The starting design was a 64-residue minibinder modelled against a DUF192 domain-containing protein from Alphaproteobacteria. One of its loops ran alongside a target loop, joined to it by backbone hydrogen bonds, while its third helix lay against a second target loop. All structures and binding changes were computed, not measured in the lab.

Target sequence: MQRVAVAFVVMLTASLSATAAEVQPLEIVTKSGVHVFSVEMAKTEQERATGLMYRKELAEGRGMLFDFSPEQQVSMWMKNTFIPLDMIFIRSDGRILRIAENTEPHSEKIISSGGLAKGVLEVIGGTARKYGIQAGDRVAHPLFGTR

Starting binder sequence: QINLFLNKEEFRELLEKSENKKELIEEISKAMGFRPVFLAEDFDSKEEVLRFFQRQIELMKKEQ

This is the structural model for those sequences.
């Protein structure tokens, strides 16, 4: 009498249920005027680590604001990132500390803030040049107490 | 300011003391003086973490 054991192979498909990404307005005041972005927030360790990885596109006027509270020296990279980005490092008072322009897709080279940053804004590569965004420009967003 | 002067002995000590990749990343990043965005799952082993940071220090020294 042979009994057939049915082995359930449980394939854990981790459906990452898209939690609605928190999106907030962000303004940058430049010599050429005020530029408005709609940014996703990356607040948790996992959200910051994922960042814009695997994204096939990022529309002009969109971005991601990384919350690194409290203010500290931070490091970023372009691992698993398919699109070129401008990385805008922002002090706790909302002043832009440094911009890494047109970062290389897939690069695992560390990109340091080069000073104390409370946030990092990532936008599609070429944005800073197009709008004349520079170090010292002011970012208006609740993270920096500037709006 | 990022500390680029961790030597081979200091790296060996951190590798030996750490229990896992996460702990090693945290200790090296603390010793260098920055908060990393990467996680343990970005690396296959503690040895890979160590080699990665050694390479980054070399690159950063060349840029100074």
């Amino acid at each position: 009498m042979q009994r057939v054991a049915v082995a359930f192979v449980v394939m854990l498909t981790a459906s990452l249920s898209a939690t609605a990404a928190e999106v907030q307005p962000l303004e940058i005041v430049t010599k050429s005027g005020v530029h408005v972005f709609s940014v996703e927030m990356a607040k948790t360790e996992q959200e910051r680590a994922t960042g814009l990885m695997y994204r096939k596109e990022l529309a002009e006027g969109r971005g991601m604001l990384f919350d690194f509270s409290p203010e500290q020296q931070v490091s970023m990279w372009m691992k698993n990132t398919f699109i070129p980005l401008d990385m805008i490092f922002i002090r706790s008072d909302g002043r832009i500390l440094r911009i890494a322009e047109n970062t290389e897709p897939h690069s695992e080279k560390i990109i340091s803030s080069g000073g104390l940053a409370k946030g990092v804004l990532e936008v599609i590569g070429g944005t800073a040049r197009k709008y004349g965004i520079q170090a010292g420009d002011r970012v208006a967003h609740p993270l920096f107490g500037t709006r | 300011q990022i500390n680029l002067f961790l030597n081979k002995e200091e790296f060996r000590e951190l590798l030996e003391k750490s229990e896992n990749k996460k702990e090693l990343i945290e200790e090296i990043s603390k010793a260098m003086g920055f908060r990393p965005v990467f996680l343990a799952e970005d690396f296959d082993s503690k040895e890979e973490v160590l080699r990665f940071f050694q390479r980054q220090i070399e690159l950063m020294k060349k840029e100074q």

Each candidate carried one swap in the binder and was compared with its parent, the best design up to that point.

The first swap, E63V, replaced a third-helix glutamate that formed a salt bridge with target K109. It was predicted to loosen binding sharply, and no reliable pose emerged. One lost contact need not explain so large a drop, and valine's low helix propensity may have contributed.

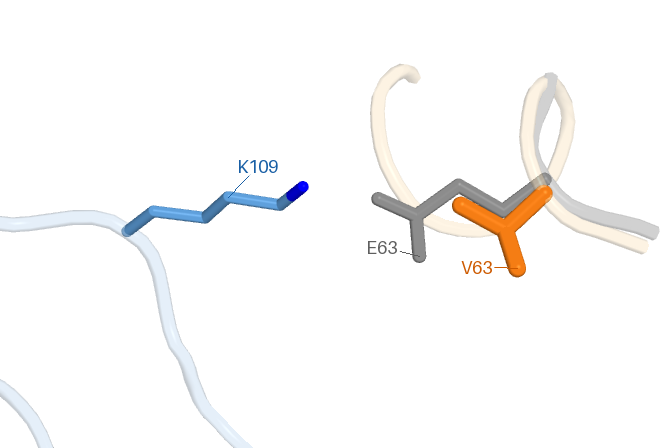
E63V overlaid on the parent's pose near target K109, with the old side chain gray, the new one orange and target residues blue. The close-ups each come from a single predicted structure, whose polar contacts are dashed; only those that persist from model to model count as bonds in the text.

F38N changed a loop phenylalanine that rested against target W77 and I110. The variant lost heavily on predicted affinity and could not be placed with confidence. A small polar amide probably could not cover these two hydrophobic side chains.

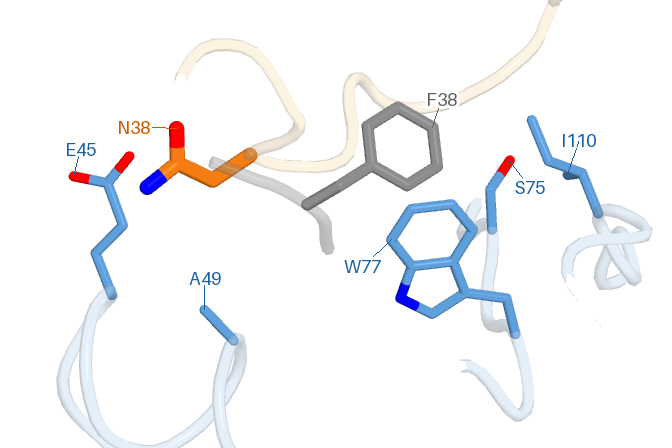
F38N with target E45, A49, S75, W77 and I110.

Binder F52 reached from the third helix to target W77, E108 and I110. With F52R in place, the binder was predicted to fall far short of the parent. Its docking was uncertain. Although arginine might pair with target E108, burying a charge beside the two nonpolar residues was probably costly.

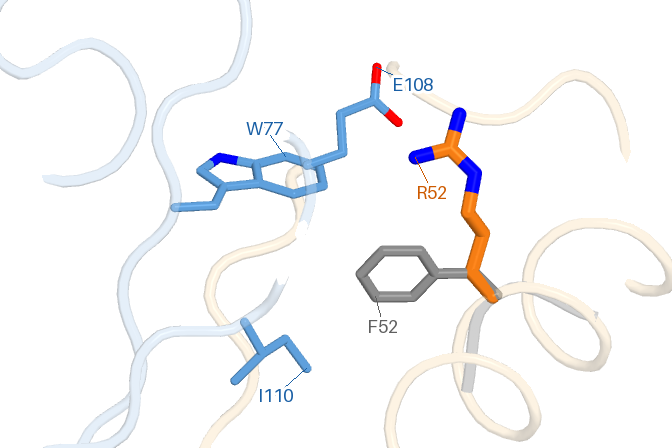
F52R overlaid on the parent's pose near target W77, E108 and I110.

F38W enlarged the loop ring that met target W77 and I110. Predicted binding was better than the parent's. Tryptophan kept both contacts and added target S75 and M76, while binder Q56 gained contact with target K109. The broader ring likely filled this surface more completely, and the candidate became the parent.

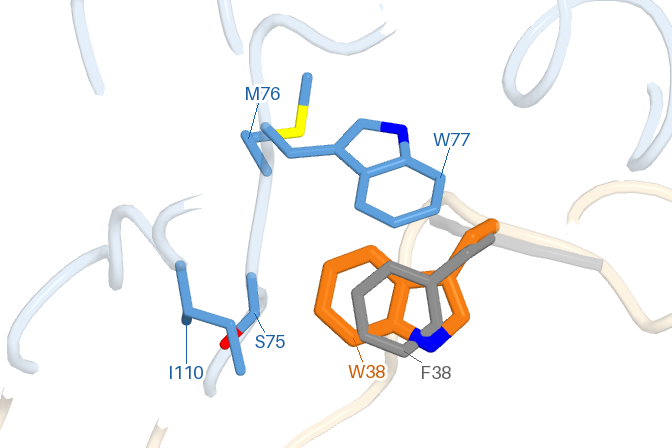
F38W with target S75, M76, W77 and I110.

L39R replaced a loop leucine lying against E45, Q46 and A49 on a target helix. Engineered into the new parent, it greatly weakened modelled binding. No dependable pose was found. Despite the nearby glutamate, this site may suit a compact nonpolar side chain better than a long charged one.

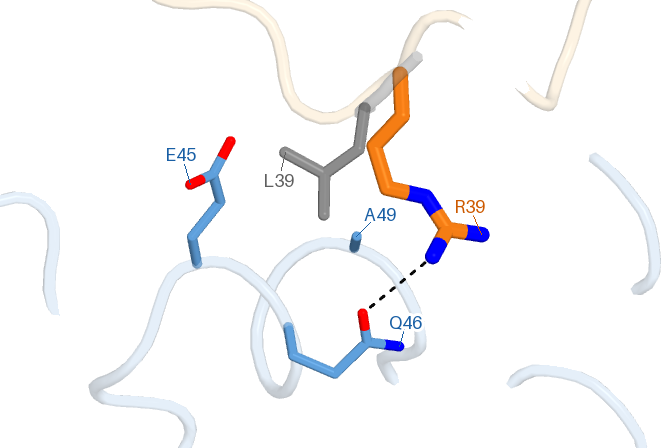
L39R with target E45, Q46 and A49.

F34I exchanged a loop aromatic that touched target Q73, S75 and I110 for a branched aliphatic residue. The candidate lost by a wide margin on computed affinity, and its placement was unresolved. A flat ring may span the two target loops in a way that isoleucine cannot.

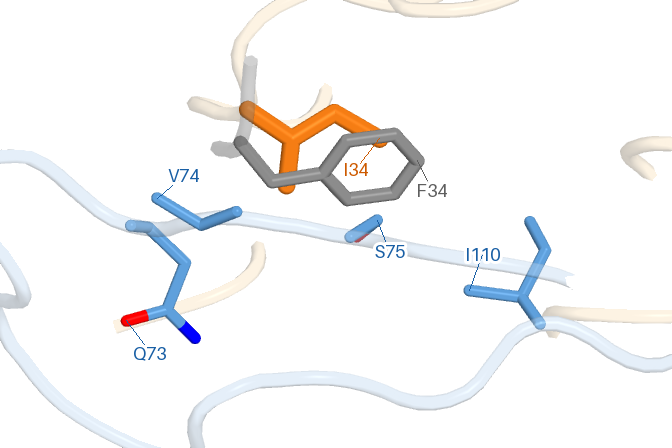
F34I with target Q73, V74, S75 and I110.

Q56N shortened a third-helix glutamine that hydrogen-bonded to the backbone of target E108 and I110 and leaned on K109 and I110. The binder was predicted to outbind the parent by a large margin. Asparagine kept the same contacts, while target I110 gained binder F53 as a neighbour and lost binder M60. The shorter amide may have let the helix settle more favorably without giving up its hydrogen bonds. This candidate, carrying F38W/Q56N, became the parent.

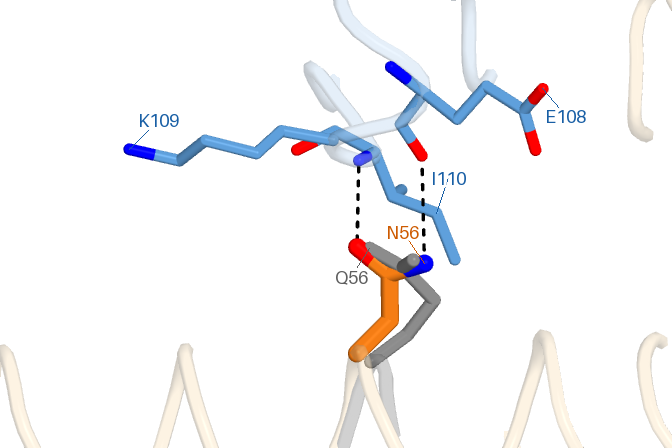
Q56N with target E108, K109 and I110.

D42H altered a loop aspartate that touched target W77 and made a backbone hydrogen bond to target K79. Computed binding was far worse than the parent's, with no trustworthy pose. Losing the negative charge near that lysine, or adding a bulky ring, could have been responsible.

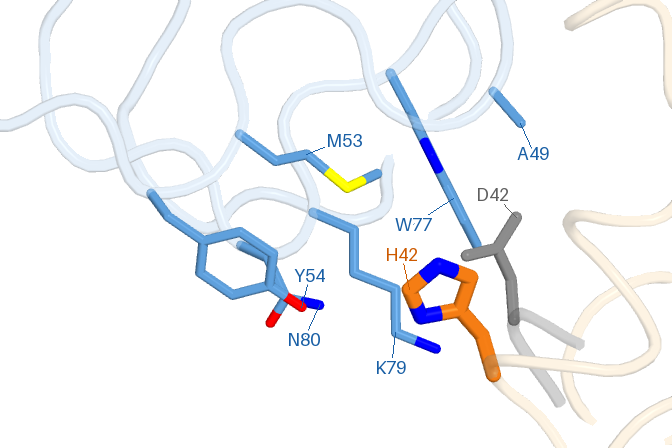
D42H with target A49, M53, Y54, W77, K79 and N80.

L39R was then made in the F38W/Q56N parent, where the leucine still met target E45, Q46 and A49. The swap loosened predicted binding severely. This time a pose was obtained, in which arginine retained target E45 and A49 but lost Q46. It formed no salt bridge, so it apparently offered nothing to offset poorer packing.

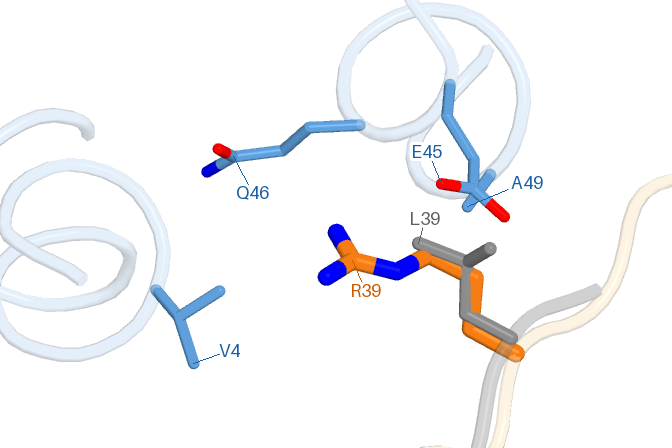
L39R with target V4, E45, Q46 and A49.

R35V replaced a loop arginine that hydrogen-bonded to the backbone of target F68 and S69, lay against F68 and Q72, and paired its main chain with Q73 and S75. It also sat near the like charge of target R48. The variant lost badly on predicted affinity and had no well-defined pose. Arginine's contacts probably outweighed any repulsion.

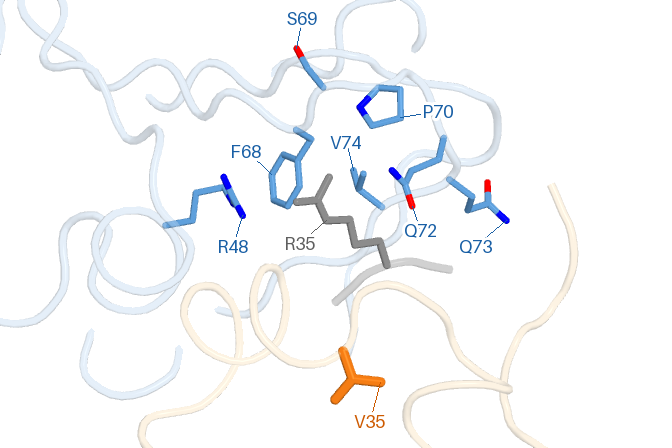
R35V overlaid on the parent's pose near target R48, F68, S69, Q72 and Q73.

L39Y put an aromatic ring where leucine contacted target E45, Q46 and A49. The binder was predicted to underperform the parent substantially, and its position on the target was unclear. Together with the arginine results, this suggested limited room for larger, more polar side chains against the target helix.

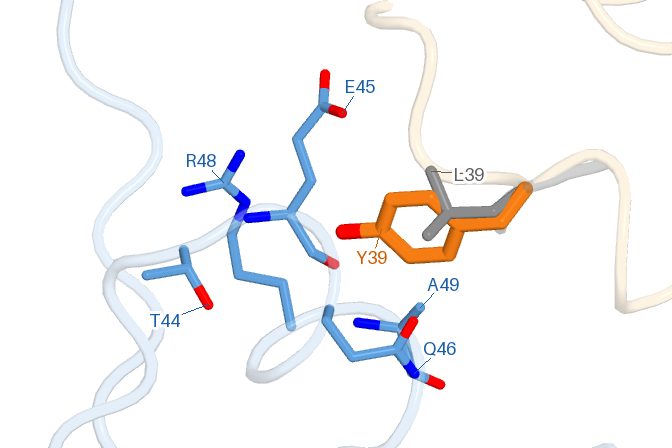
L39Y overlaid on the parent's pose near target E45, Q46, R48 and A49.

F34V placed valine at the site bridging target Q73, S75 and I110. Expected binding fell well below the parent's, and no convincing complex formed. As with isoleucine, a smaller, beta-branched side chain seemed a poor substitute for the ring.

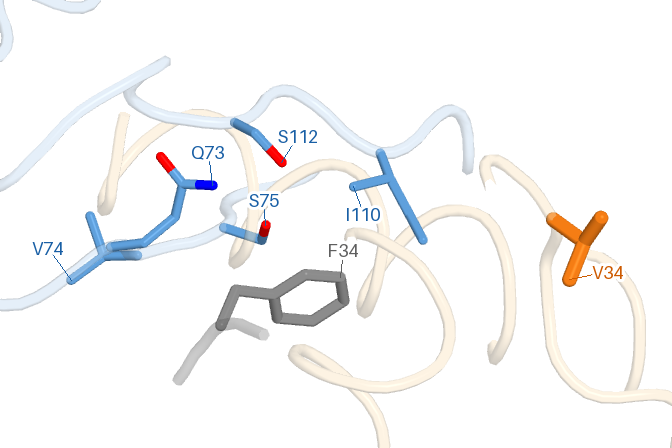
F34V overlaid on the parent's pose near target Q73, S75 and I110.

R35A cut the arginine that reached target F68, S69 and Q72 back to a methyl group. The swap weakened modelled binding greatly. Alanine kept only the contact with target Q72 and the main-chain bond to Q73. Binder V37 also lost its contacts with target R48 and F66 and its backbone bond to S75, suggesting that arginine helped seat the neighbouring stretch of loop.

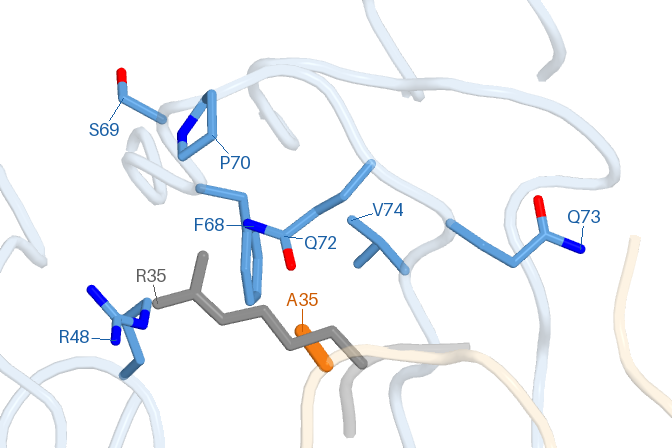
R35A with target R48, F68, S69, Q72 and Q73.

E63D shortened the acidic side chain paired with target K109. The variant roughly tied with the parent on predicted affinity and was not carried forward. Aspartate made no persistent target contact, so the salt bridge appeared dispensable in this parent.

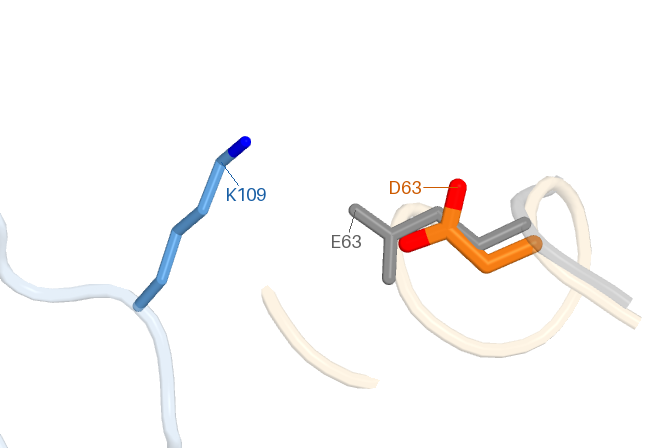
E63D with target K109.

I2L changed a residue near the binder's N terminus that only grazed target Q73 and S112. The binder was predicted to roughly match the parent, which was retained. Leucine rested against target Q73, but this peripheral contact seemed to matter little.

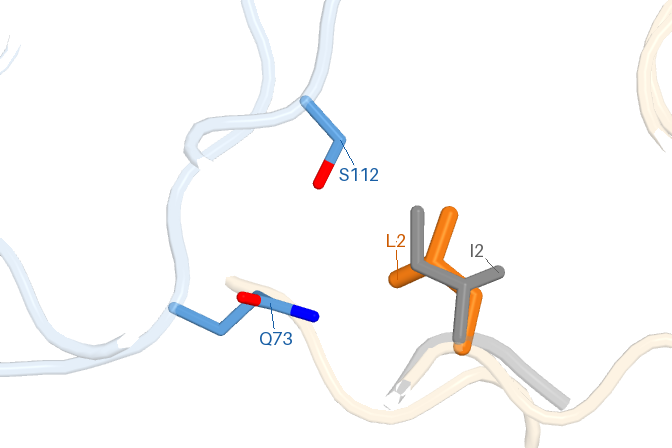
I2L with target Q73 and S112.

W38F restored the original phenylalanine where tryptophan covered target S75, M76, W77 and I110. Computed binding was much worse than the parent's. The smaller ring reached only target W77 and I110. In addition, binder V37 lost target R48 and F66, and binder L39 lost target Q46. Tryptophan thus appeared to support the surrounding loop's fit, even with Q56N present.

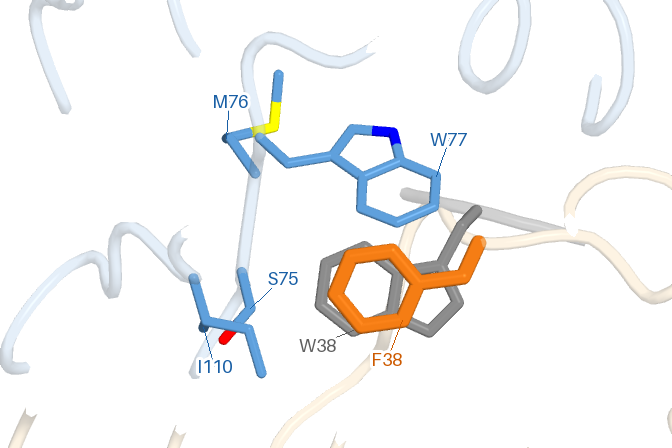
W38F with target S75, M76, W77 and I110.

E63Q neutralized the glutamate that formed the salt bridge with target K109. Predicted binding was essentially preserved, and the parent stayed unchanged. Glutamine held no steady contact with the target. The earlier loss with valine therefore probably reflected valine itself or the different parent, more than a general need for this charge.

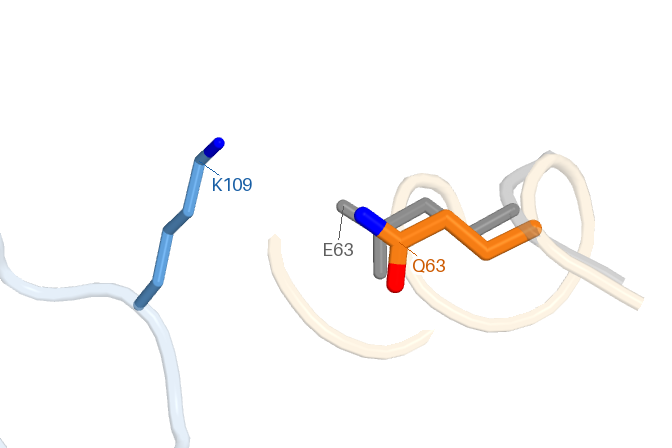
E63Q with target K109.

F52I substituted an aliphatic side chain for the ring against target W77, E108 and I110. The candidate lost heavily on modelled affinity and could not be docked reliably. Hydrophobicity alone seemed insufficient, pointing to a role for the ring's size or shape.

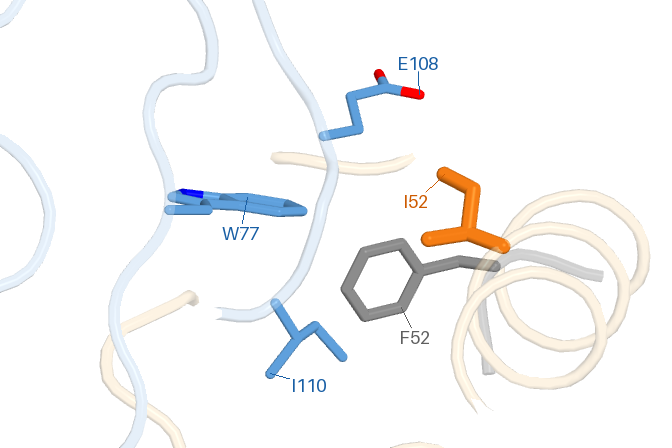
F52I overlaid on the parent's pose near target W77, E108 and I110.

D42S introduced a small neutral residue where aspartate met target W77 and K79. The binder was predicted to trail the parent by a wide margin. Serine kept both the packing and the backbone hydrogen bond, so the contacts did not explain the loss. Attraction to target K79 may have mattered, since both replacements removed the negative charge and aspartate had formed a salt bridge with that lysine in the starting design.

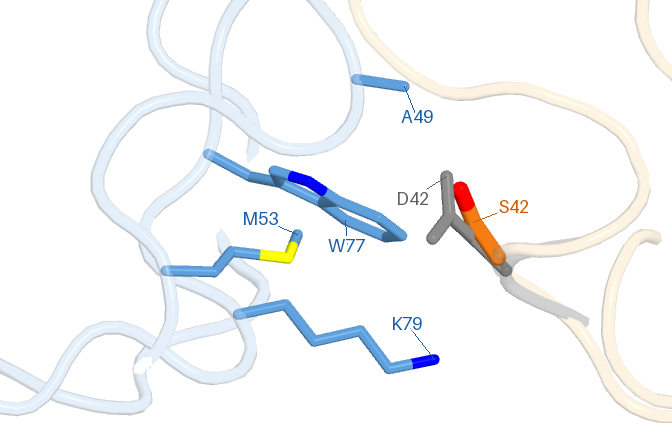
D42S with target A49, M53, W77 and K79.

The best design overall carried F38W/Q56N. It had a confidently modelled interface and was predicted to bind far better than the starting design.

Final binder sequence: QINLFLNKEEFRELLEKSENKKELIEEISKAMGFRPVWLAEDFDSKEEVLRFFQRNIELMKKEQ

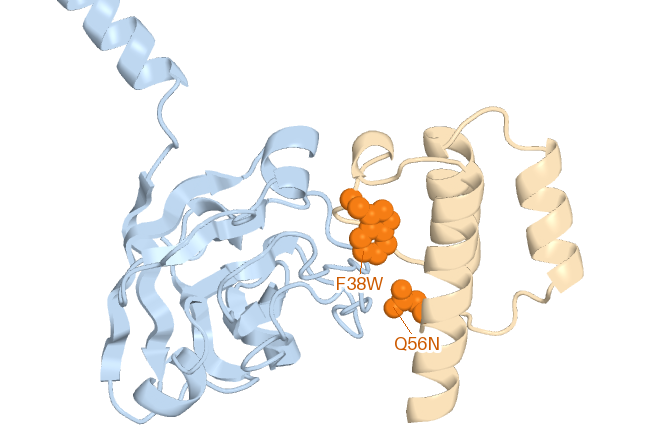
The final complex, with the target pale blue, the binder pale orange and the F38W/Q56N side chains as orange spheres.

Taken together, the predictions favored a binder that surrounded target W77 and I110 with aromatic side chains: tryptophan at binder position 38 and phenylalanine at 34 and 52. Binder F43 and F53 also touched this patch but were not varied. At position 56, asparagine was preferred to glutamine for hydrogen bonding to the backbone of target E108 and I110.

Along the binder loop, the predictions favored arginine at 35 to reach the backbone of target F68 and S69, leucine at 39 against the target helix, and aspartate at 42 near target K79, with the main chain of binder R35 and V37 paired to target Q73 and S75. Binder positions 2 and 63 tolerated conservative swaps in the best design. The changes to avoid, on the computed evidence, were shrinking or removing the rings at 34, 38 and 52, shortening the arginine at 35, placing a larger polar side chain at 39, removing the acid at 42 and, at least in the starting design, putting valine at 63.